Side-chain chemistry at a nanobody interface with a barstar-like protein

The target is a barstar (barnase inhibitor) domain-containing protein from Intrasporangiaceae, and the binder is a 114-residue nanobody. All structures and binding effects here come from computation, and none has been tested by experiment. Residues are numbered sequentially along each chain, without an antibody numbering scheme.

Target: MIRTIGPKVDLAGLIADAIEEGREVHVVEATETKQGTLEAFAEALDFPGWFGHNLDALADCLDHLAEHATQPWELIVDHVAALRAADDPAYTGLHLVLADLTLRHPSIHVTLLAR

Starting design: QVQLVESGGGLVQVGGSLRLSCVVSGSISSSYNMGWYRQAPGKRREMVADIFGEDLKVYAGSVKGRFTISRDNAKKTSYLQMNNVKPEDTGVYYCRLLRGLAYWGQGTQVTVSS

The predicted pose of the binder on its target:
């Protein structure tokens, strides 16, 4: 499942609800650039040093983590509106990667915060 | 190899206070997603408090206003200040670090007595 929420967001409430459902919560803060957003994923999810910093590499790293997950996830990506406004193709590519992730791994829920 | 060591558990009287500490050792240098979870006998483990990113603090409703989570990044240490404790706060308290993978401590017992 992938969903978009915002611009008004109670992030602490979203996190608390997901944890109560038994989900491991990961929060990634998107930036105005594709590369900054890819780095935010790498930092938040501790990607290996050989991470290629492109959308295909992102998909591969997320798939690897999902295969090794020990509980269901809530992946929250904040500030996607900033990325979309500055680089709509990067936003669209990111959205497709995350949507495909949730189809391949139904235990992973993605919430995009449009702010 | 990441290791988490909890301390500060023990016996505390109803209405009293207790401070739990969790020290992270090993190759990880970040403590951004640090939290405290608890499990009472016969119940599921539940979140008590969590810190996401730089300082987004999330609390279980049952502990809001009574418990405070904090972090000292220089010491790689998370704290849970437990005030005005109640019998329902009794349980094993687990420290958790989340960065890609979840890392758990072995737990520290907190027992609230009348």
């Amino acid at each position: 499942m992938i969903r978009t929420i915002g611009p008004k967001v109670d992030l602490a409430g979203l996190i608390a609800d997901a944890i109560e459902e038994g989900r491991e919560v990961h929060v990634v803060e998107a930036t105005e650039t594709k590369q900054g957003t890819l780095e935010a994923f790498a930092e938040a999810l501790d990607f290996p040093g050989w991470f290629g910093h492109n959308l295909d590499a992102l998909a591969d790293c997320l798939d690897h983590l999902a295969e090794h997950a020990t509980q269901p996830w809530e992946l929250i990506v904040d500030h996607v509106a900033a990325l979309r406004a500055a680089d709509d193709p990067a936003y669209t590519g990111l959205h497709l990667v995350l949507a495909d992730l949730t189809l391949r791994h139904p235990s992973i829920h993605v919430t995009l915060l449009a702010r | 190899q990441v290791q988490l060591v909890e301390s500060g558990g023990g016996l505390v009287q109803v209405g009293g206070s207790l401070r739990l500490s969790c020290v992270v050792s090993g190759s990880i240098s970040s403590s951004y997603n640090m939290g405290w979870y608890r499990q009472a006998p016969g119940k599921r483990r539940e979140m008590v408090a969590d810190i996401f990113g730089e300082d987004l603090k999330v609390y279980a409703g049952s502990v809001k206003g009574r418990f405070t989570i904090s972090r000292d990044n220089a010491k790689k240490t998370s704290y849970l200040q437990m005030n005005n404790v109640k019998p329902e706060d009794t349980g094993v308290y687990y420290c958790r670090l989340l960065r890609g993978l979840a890392y758990w401590g072995q737990g520290t017992q907190v027992t609230v007595s009348s």

The binder's framework residue M47 rests on target helix residues A16 and I19. In CDR2, L56 meets target L11, V58 covers target A12, I15 and A16, and F52 spans helix and strand at target I15, I19, V25 and V27. In CDR3, L98 lies against target E24 and H26, while R99 forms salt bridges with target E43 and D46. Each variant alters the best binder so far, called the template.

1. The substitutions are F to E at position 52 and R to M at 99. F52 sits on the target's hydrophobic helix and strand, and R99 pairs with its E43 and D46. After these changes, the binder is predicted to hold the target far more loosely than the template does. No reliable pose emerges. Placing a charge on a nonpolar patch and removing salt bridges could each be costly.

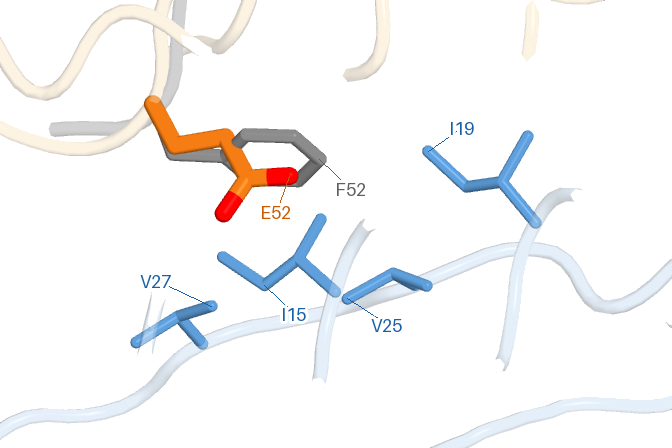
F to E at 52, overlaid on the template's pose by I15, I19, V25 and V27, with old side chain gray, new orange and target residues blue. Dashes in these pictures mark polar contacts in a single prediction; the text follows the consensus of the predictions, so the two can differ.

2. Next come F to L at 52, on the same patch, and G to Q at 100, which grazes target E24, H26 and A44 to D46. This variant's computed affinity sinks far below the template's, with no dependable pose. Leucine may cover the patch less well than a ring, or glutamine may lack room.

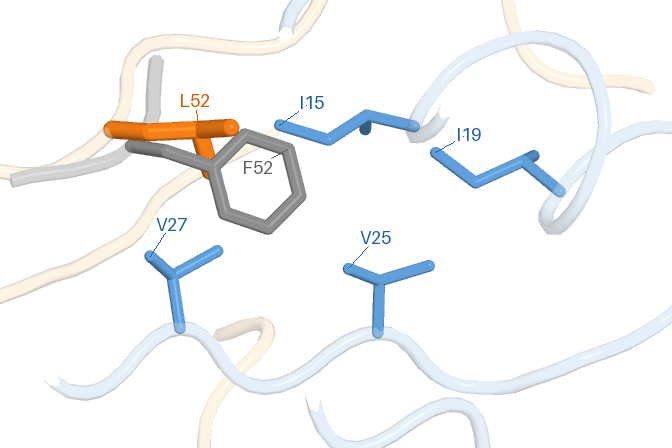
F to L at 52, overlaid on the template's pose beside target I15, I19, V25 and V27.

3. CDR2 receives F to Y at 52, G to I at 53 and E to R at 54. Of the old residues, only F52 touches the target steadily. Together, the substitutions improve predicted binding, and all enter the template. Y52 keeps target I15, V25 and V27 but leaves I19, I53 reaches target V27 and E29, and R54 forms a salt bridge with E29. Binder S29 also gains a hydrogen bond to target E43, and L56 reaches target A12. Reversing the charge near E29 plausibly helps, though the credit is shared.

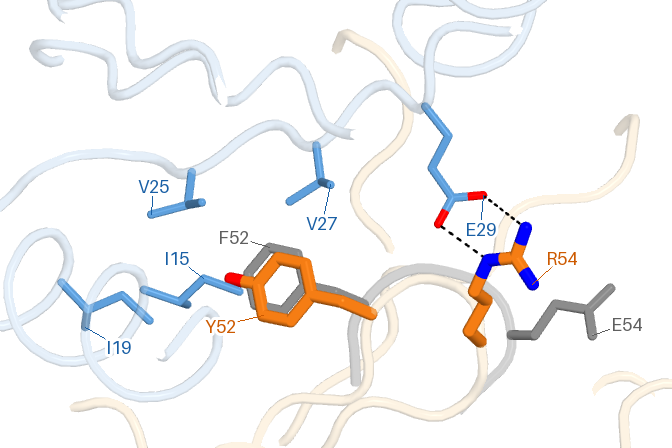
F to Y at 52 and E to R at 54, with target I15, I19, V25, V27 and E29.

4. This variant has S to I at 29, where serine hydrogen-bonds to target E43, and V to S at 58, where valine covers target A12, I15 and A16. It is dropped, with far worse predicted binding. I29 makes no lasting contact, S58 only brushes the helix, and Y52 loses target V27. Each site probably loses the chemistry that suited it, one polar and the other hydrophobic.

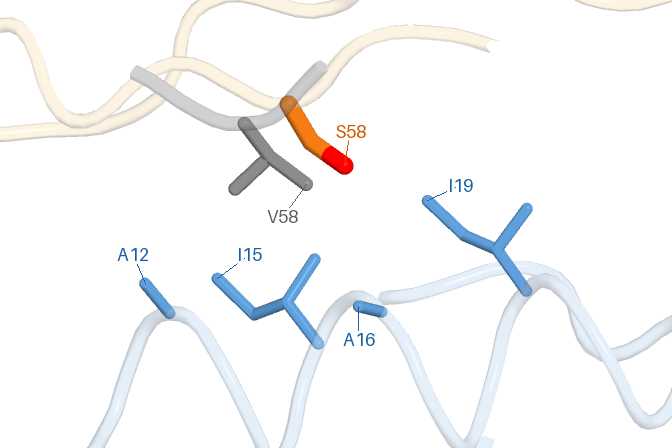
V to S at 58, with target A12, I15, A16 and I19.

5. The changes are R to H at 54, R to K at 99 and L to I at 101. R54 pairs with target E29, R99 engages target E43 and D46, and L101 has no steady partner. The modelled binder now grips more tightly than the template, and all three are carried forward. H54 hydrogen-bonds to E29. K99 keeps the salt bridge and backbone hydrogen bond to E43 but only packs on D46, while I101 finds no partner either. These contacts do not explain the gain.

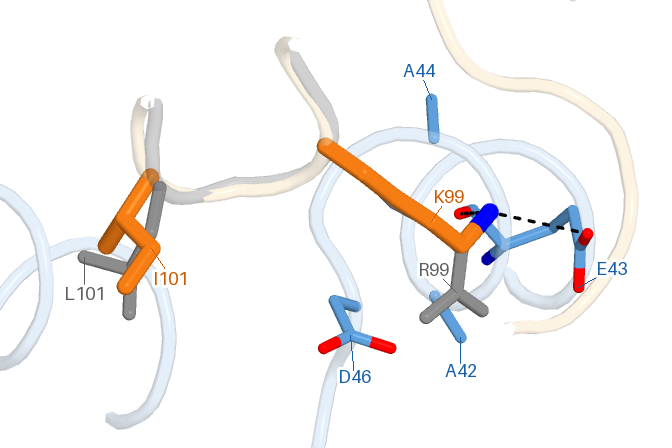
R to K at 99 and L to I at 101, with target A42, E43, A44 and D46.

6. Here we have D to Y at 50, K to I at 57 and G to S at 100. D50 and K57 skim target I19 and A12 respectively, and G100 makes a backbone-to-backbone hydrogen bond with target A44. Expected affinity falls far below the template's. Y50 and I57 add no firm contact, S100 loses the backbone bond, and I53 and L56 lose contacts too. New links from binder S31 to target E43 and binder R96 to target E24 do not compensate. Even a small side chain at 100 may displace the loop.

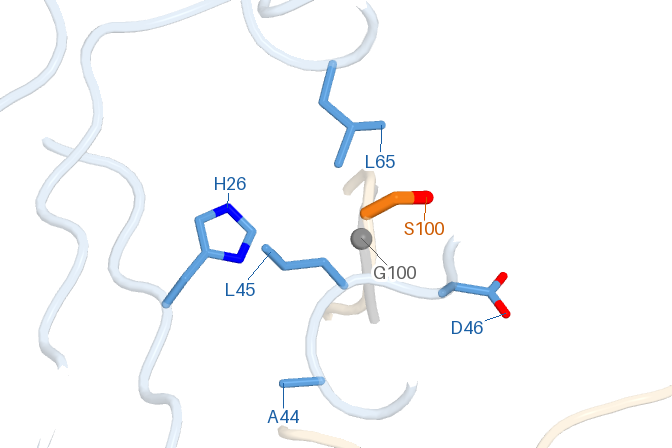
G to S at 100, with target H26, A44, L45, D46 and L65.

7. The substitutions are D to L at 50, near target I19; Y to S at 52, on target I15, V25 and V27; and K to L at 99, at target E43 and D46. They severely impair predicted binding, leaving no trustworthy pose. Losing the ring and the positive charge together probably removes anchors from both CDR2 and CDR3.

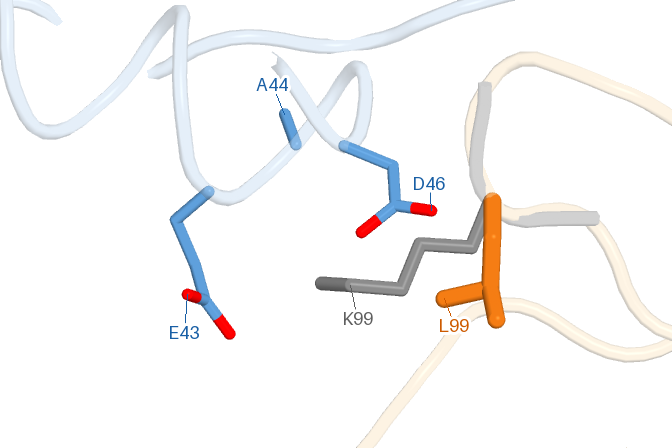
K to L at 99, overlaid on the template's pose beside target E43, A44 and D46.

8. Now M becomes I at 34, which has no steady target contact, and H becomes R at 54, which hydrogen-bonds to target E29. The variant is a keeper, predicted to bind better, and becomes the template. R54 restores the E29 salt bridge, binder S31 hydrogen-bonds to target E43, and the binder's Y52 bonds to the backbone of target V25. The charge pair may help, but I34, though it makes no steady contact, could contribute by adjusting the binder's internal packing.

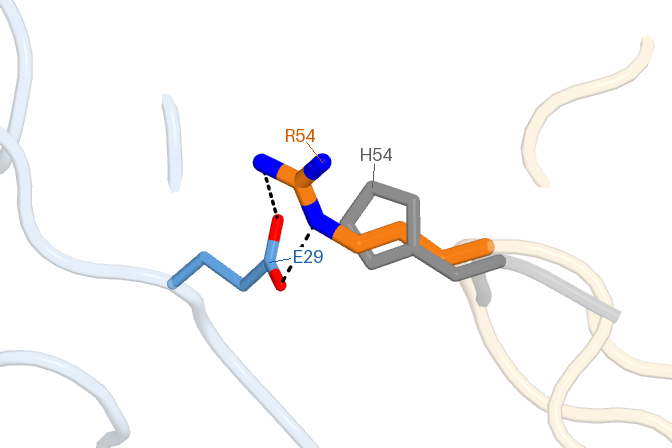
H to R at 54, with target E29.

9. This variant takes S to N at 31, which bonds to target E43, and D to I at 50, which skims target I19. Afterwards the binder is expected to hold on much more weakly. N31 hardly reaches E43, and I50 gains nothing. Binder V58 loses target A12 and L98 loses target E24 and H26, while R96 picks up E24 and Y103 bonds to target D46. Such scattered changes suggest that the binder has shifted.

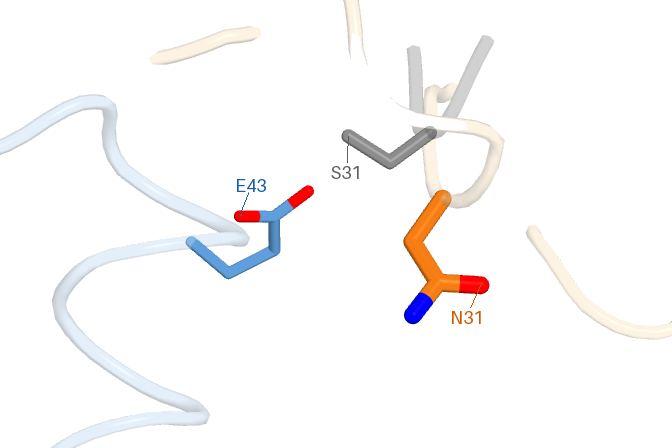
S to N at 31, with target E43.

10. We turn to V to M at 58, against the target helix, and L to V at 98, against target E24 and H26. Computed affinity drops far below the template's. M58 keeps the same partners, but V98 loses H26, and Y52 loses target V27 and its V25 backbone bond. Binder R54 pairs with target D78 but comes close to the like-charged target R115. The longer methionine may push CDR2 out of place, or valine may be too short at 98.

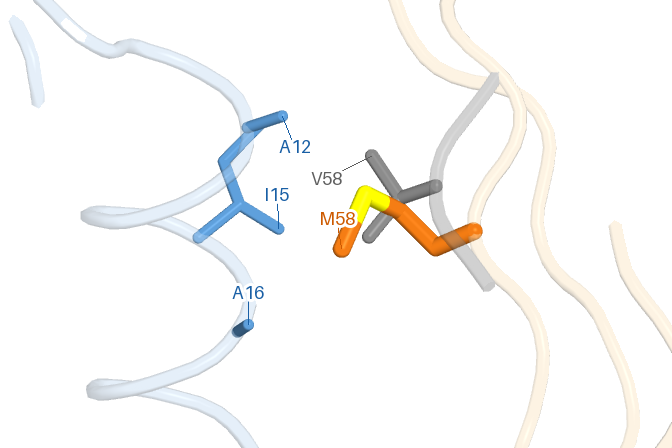
V to M at 58, with target A12, I15 and A16.

11. The changes are D to N at 50, Y to L at 59 and G to V at 100. D50 grazes target I19, Y59 has no steady partner, and G100 bonds to target A44. In the model, the combination greatly impairs binding. V100 packs against target H26, L45, L65 and W73, but the A44 bond disappears and Y52 lets go of target V25. New hydrophobic contact seems a poor trade if it unseats the rest of the interface.

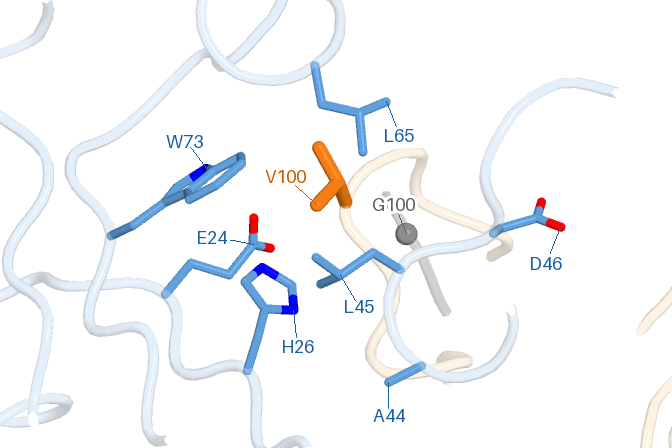
G to V at 100, with target E24, H26, A44, L45, D46, L65 and W73.

12. Next are R to K at 54, paired with target E29; V to H at 58, on the target helix; and L to P at 98, on target E24 and H26. The variant is discarded, as predicted binding is far worse. No pose is convincing. Lysine preserves the charge, so suspicion falls more on a polar ring at the hydrophobic helix or on proline constraining CDR3.

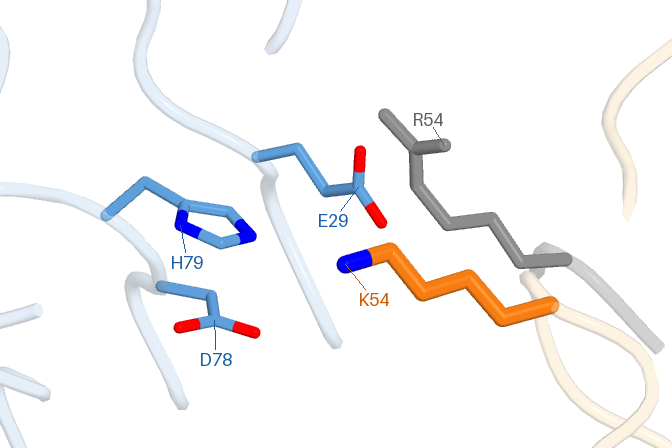
R to K at 54, overlaid on the template's pose beside target E29, D78 and H79.

13. Here S becomes R at 31 and G becomes A at 100, replacing residues that hydrogen-bond to target E43 and A44 respectively. The predicted hold is far looser than the template's. R31 pairs with target E29 instead, and A100 meets target L45, L65 and W73 without the backbone bond. Y52 loses its V25 bond, and L98 leaves target E24 and H26. Either the redirected residue 31 or the added methyl could be moving the binder.

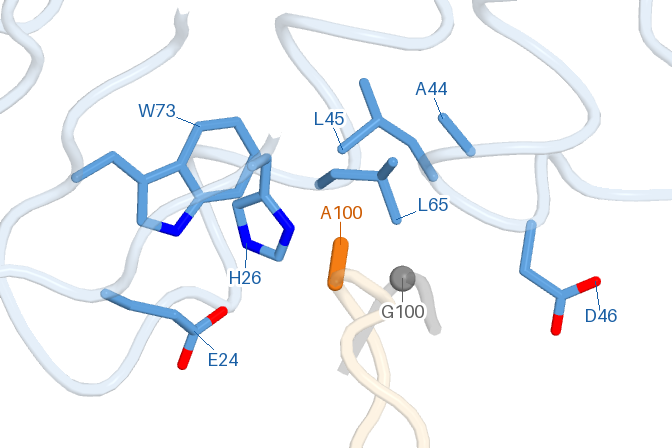
G to A at 100, with target E24, H26, A44, L45, D46, L65 and W73.

14. This variant combines D to Y at 50, R to L at 54 and L to I at 56. The old residues respectively brush target I19, pair with E29, and cover L11 and A12. Its modelled affinity lies far below the template's. Neither Y50 nor L54 touches the target steadily, and I56 keeps only L11. Leucine cannot offer E29 a polar partner, which probably accounts for part of the loss.

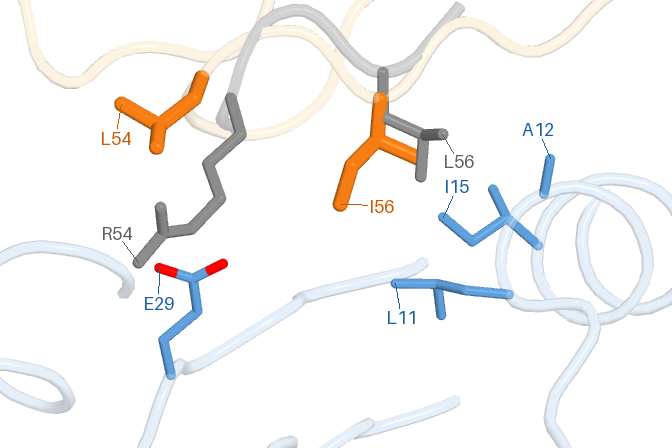
L to I at 56 and R to L at 54, with target L11, A12, I15 and E29.

15. The substitutions are I to Y at 53, which packs on target E29, and L to Q at 98, which packs on target E24 and H26. They impair predicted binding, though less drastically than the earlier setbacks. Y53 spreads across target L11, V27 and E29 and hydrogen-bonds to D78. Q98 bonds to target H26 and the V25 backbone, while Y52 loses its own bond there. New hydrogen bonds must repay the cost of shedding water, and these may not.

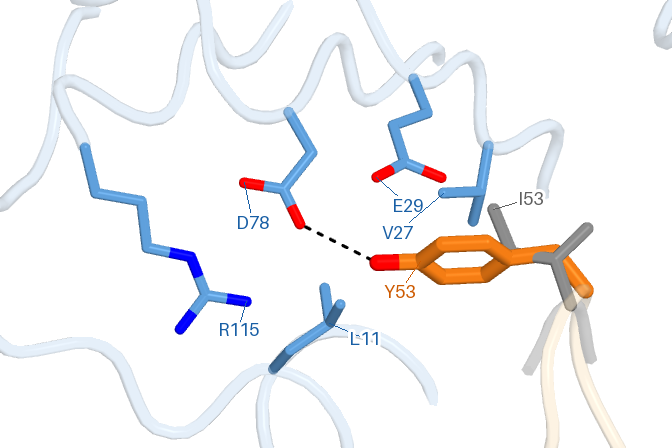
I to Y at 53, with target L11, V27, E29, D78 and R115.

16. Now come L to M at 56 and V to I at 58, both on the target helix, with G to L at 100, bonded to target A44. This variant is set aside, with much poorer computed binding and no reliable pose. The helix contacts stay hydrophobic, so bulk at 100 is the likelier cause, although it is not isolated.

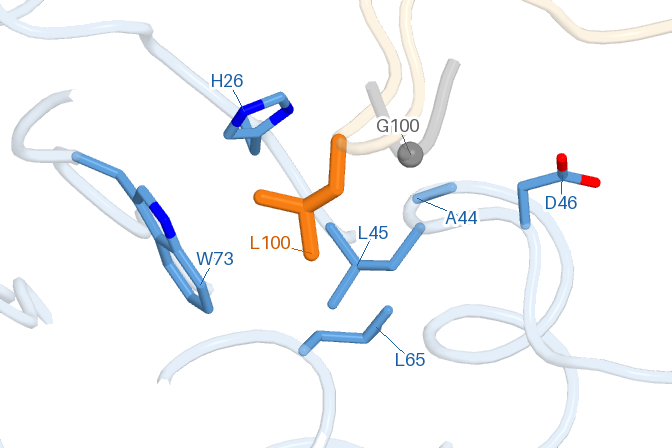
G to L at 100, overlaid on the template's pose beside target H26, A44, L45, D46, L65 and W73.

17. The changes are R to G at 54, K to L at 57 and G to I at 100. R54 pairs with target E29, K57 grazes A12, and G100 bonds to A44. The binder is then predicted to hold on far more loosely, and it finds no dependable pose. Presumably the lost salt bridge and a crowded CDR3 both contribute.

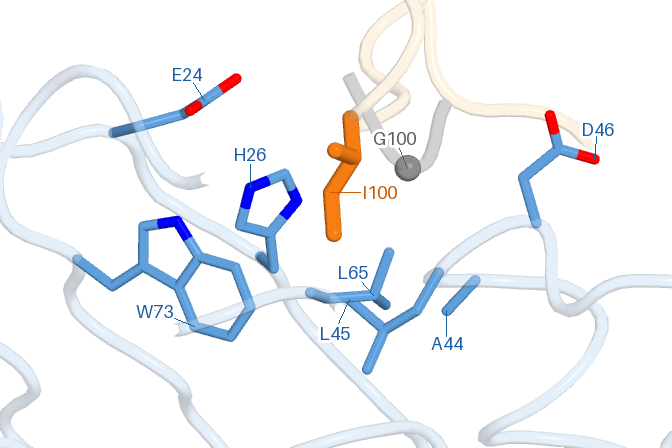
G to I at 100, overlaid on the template's pose beside target E24, H26, A44, L45, D46, L65 and W73.

18. This variant restores starting residues: Y to F at 52, I to G at 53 and K to R at 99. Y52 packs on the hydrophobic patch and bonds to the target V25 backbone, I53 meets target E29, and K99 engages target E43 and D46. Expected affinity sinks far below the template's. F52 regains I19 and R99 the D46 salt bridge, but the V25 bond and the contact from 53 vanish. Binder S31 also loses its E43 bond, and R54 its packing on E29. The tyrosine hydroxyl and I53 may help seat CDR2.

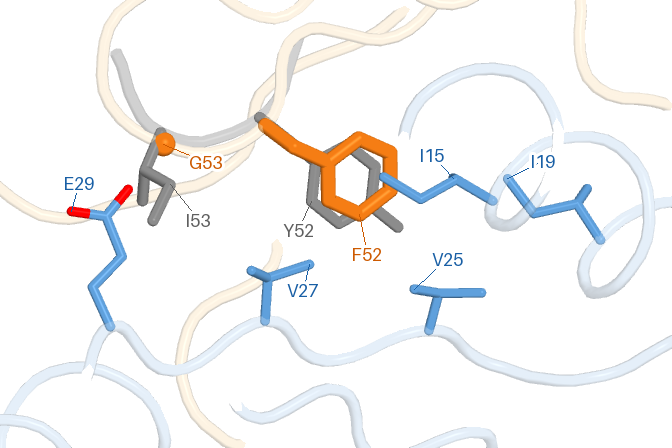
Y to F at 52 and I to G at 53, with target I15, I19, V25, V27 and E29.

The best design overall is variant 8, which is predicted to bind far better than the start and has a confidently modelled interface. It carries I34, Y52, I53, R54, K99 and I101.

Final design: QVQLVESGGGLVQVGGSLRLSCVVSGSISSSYNIGWYRQAPGKRREMVADIYIRDLKVYAGSVKGRFTISRDNAKKTSYLQMNNVKPEDTGVYYCRLLKGIAYWGQGTQVTVSS

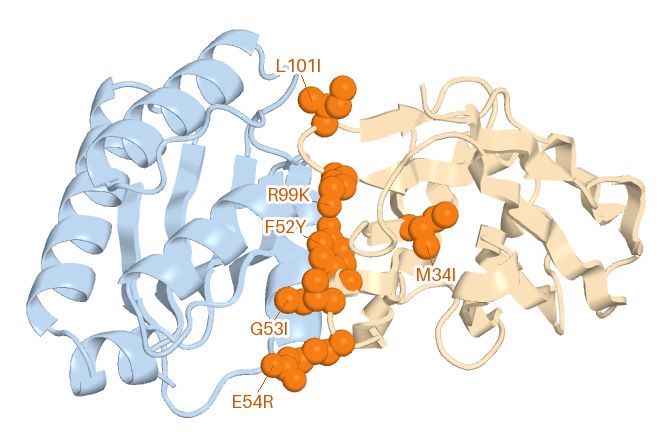
The final complex, with the target pale blue, the binder pale orange and side chains that differ from the start as orange spheres.

What does this target want? Every variant combines substitutions, so lessons about single positions are inferences. The predictions favor hydrophobic binder residues along the target helix from L11 to I19: M47, L56 and a compact V58. They favor an aromatic ring at 52, ideally tyrosine, which can cover target I15, V25 and V27 while bonding to the V25 backbone. I53 suits the spot beside target E29, and L98 suits E24 and H26.

For the target's acidic residues, the predictions favor arginine at 54 facing E29, though histidine is tolerated, and a positive charge at 99 facing E43 and D46, lysine in the best design. Serines at 29 and 31 supply short hydrogen bonds to E43. Glycine at 100 lets the binder's backbone meet that of target A44.

The predictions argue against any side chain at 100, polar residues at 58, and nonpolar ones at 54 or 99. Every variant replacing the binder's D50 also fares badly, despite that residue's slight contact. Finally, they give no reason to chase new contacts at the expense of established ones: a salt bridge from binder R96 to target E24 appears repeatedly, and only in variants predicted to bind worse.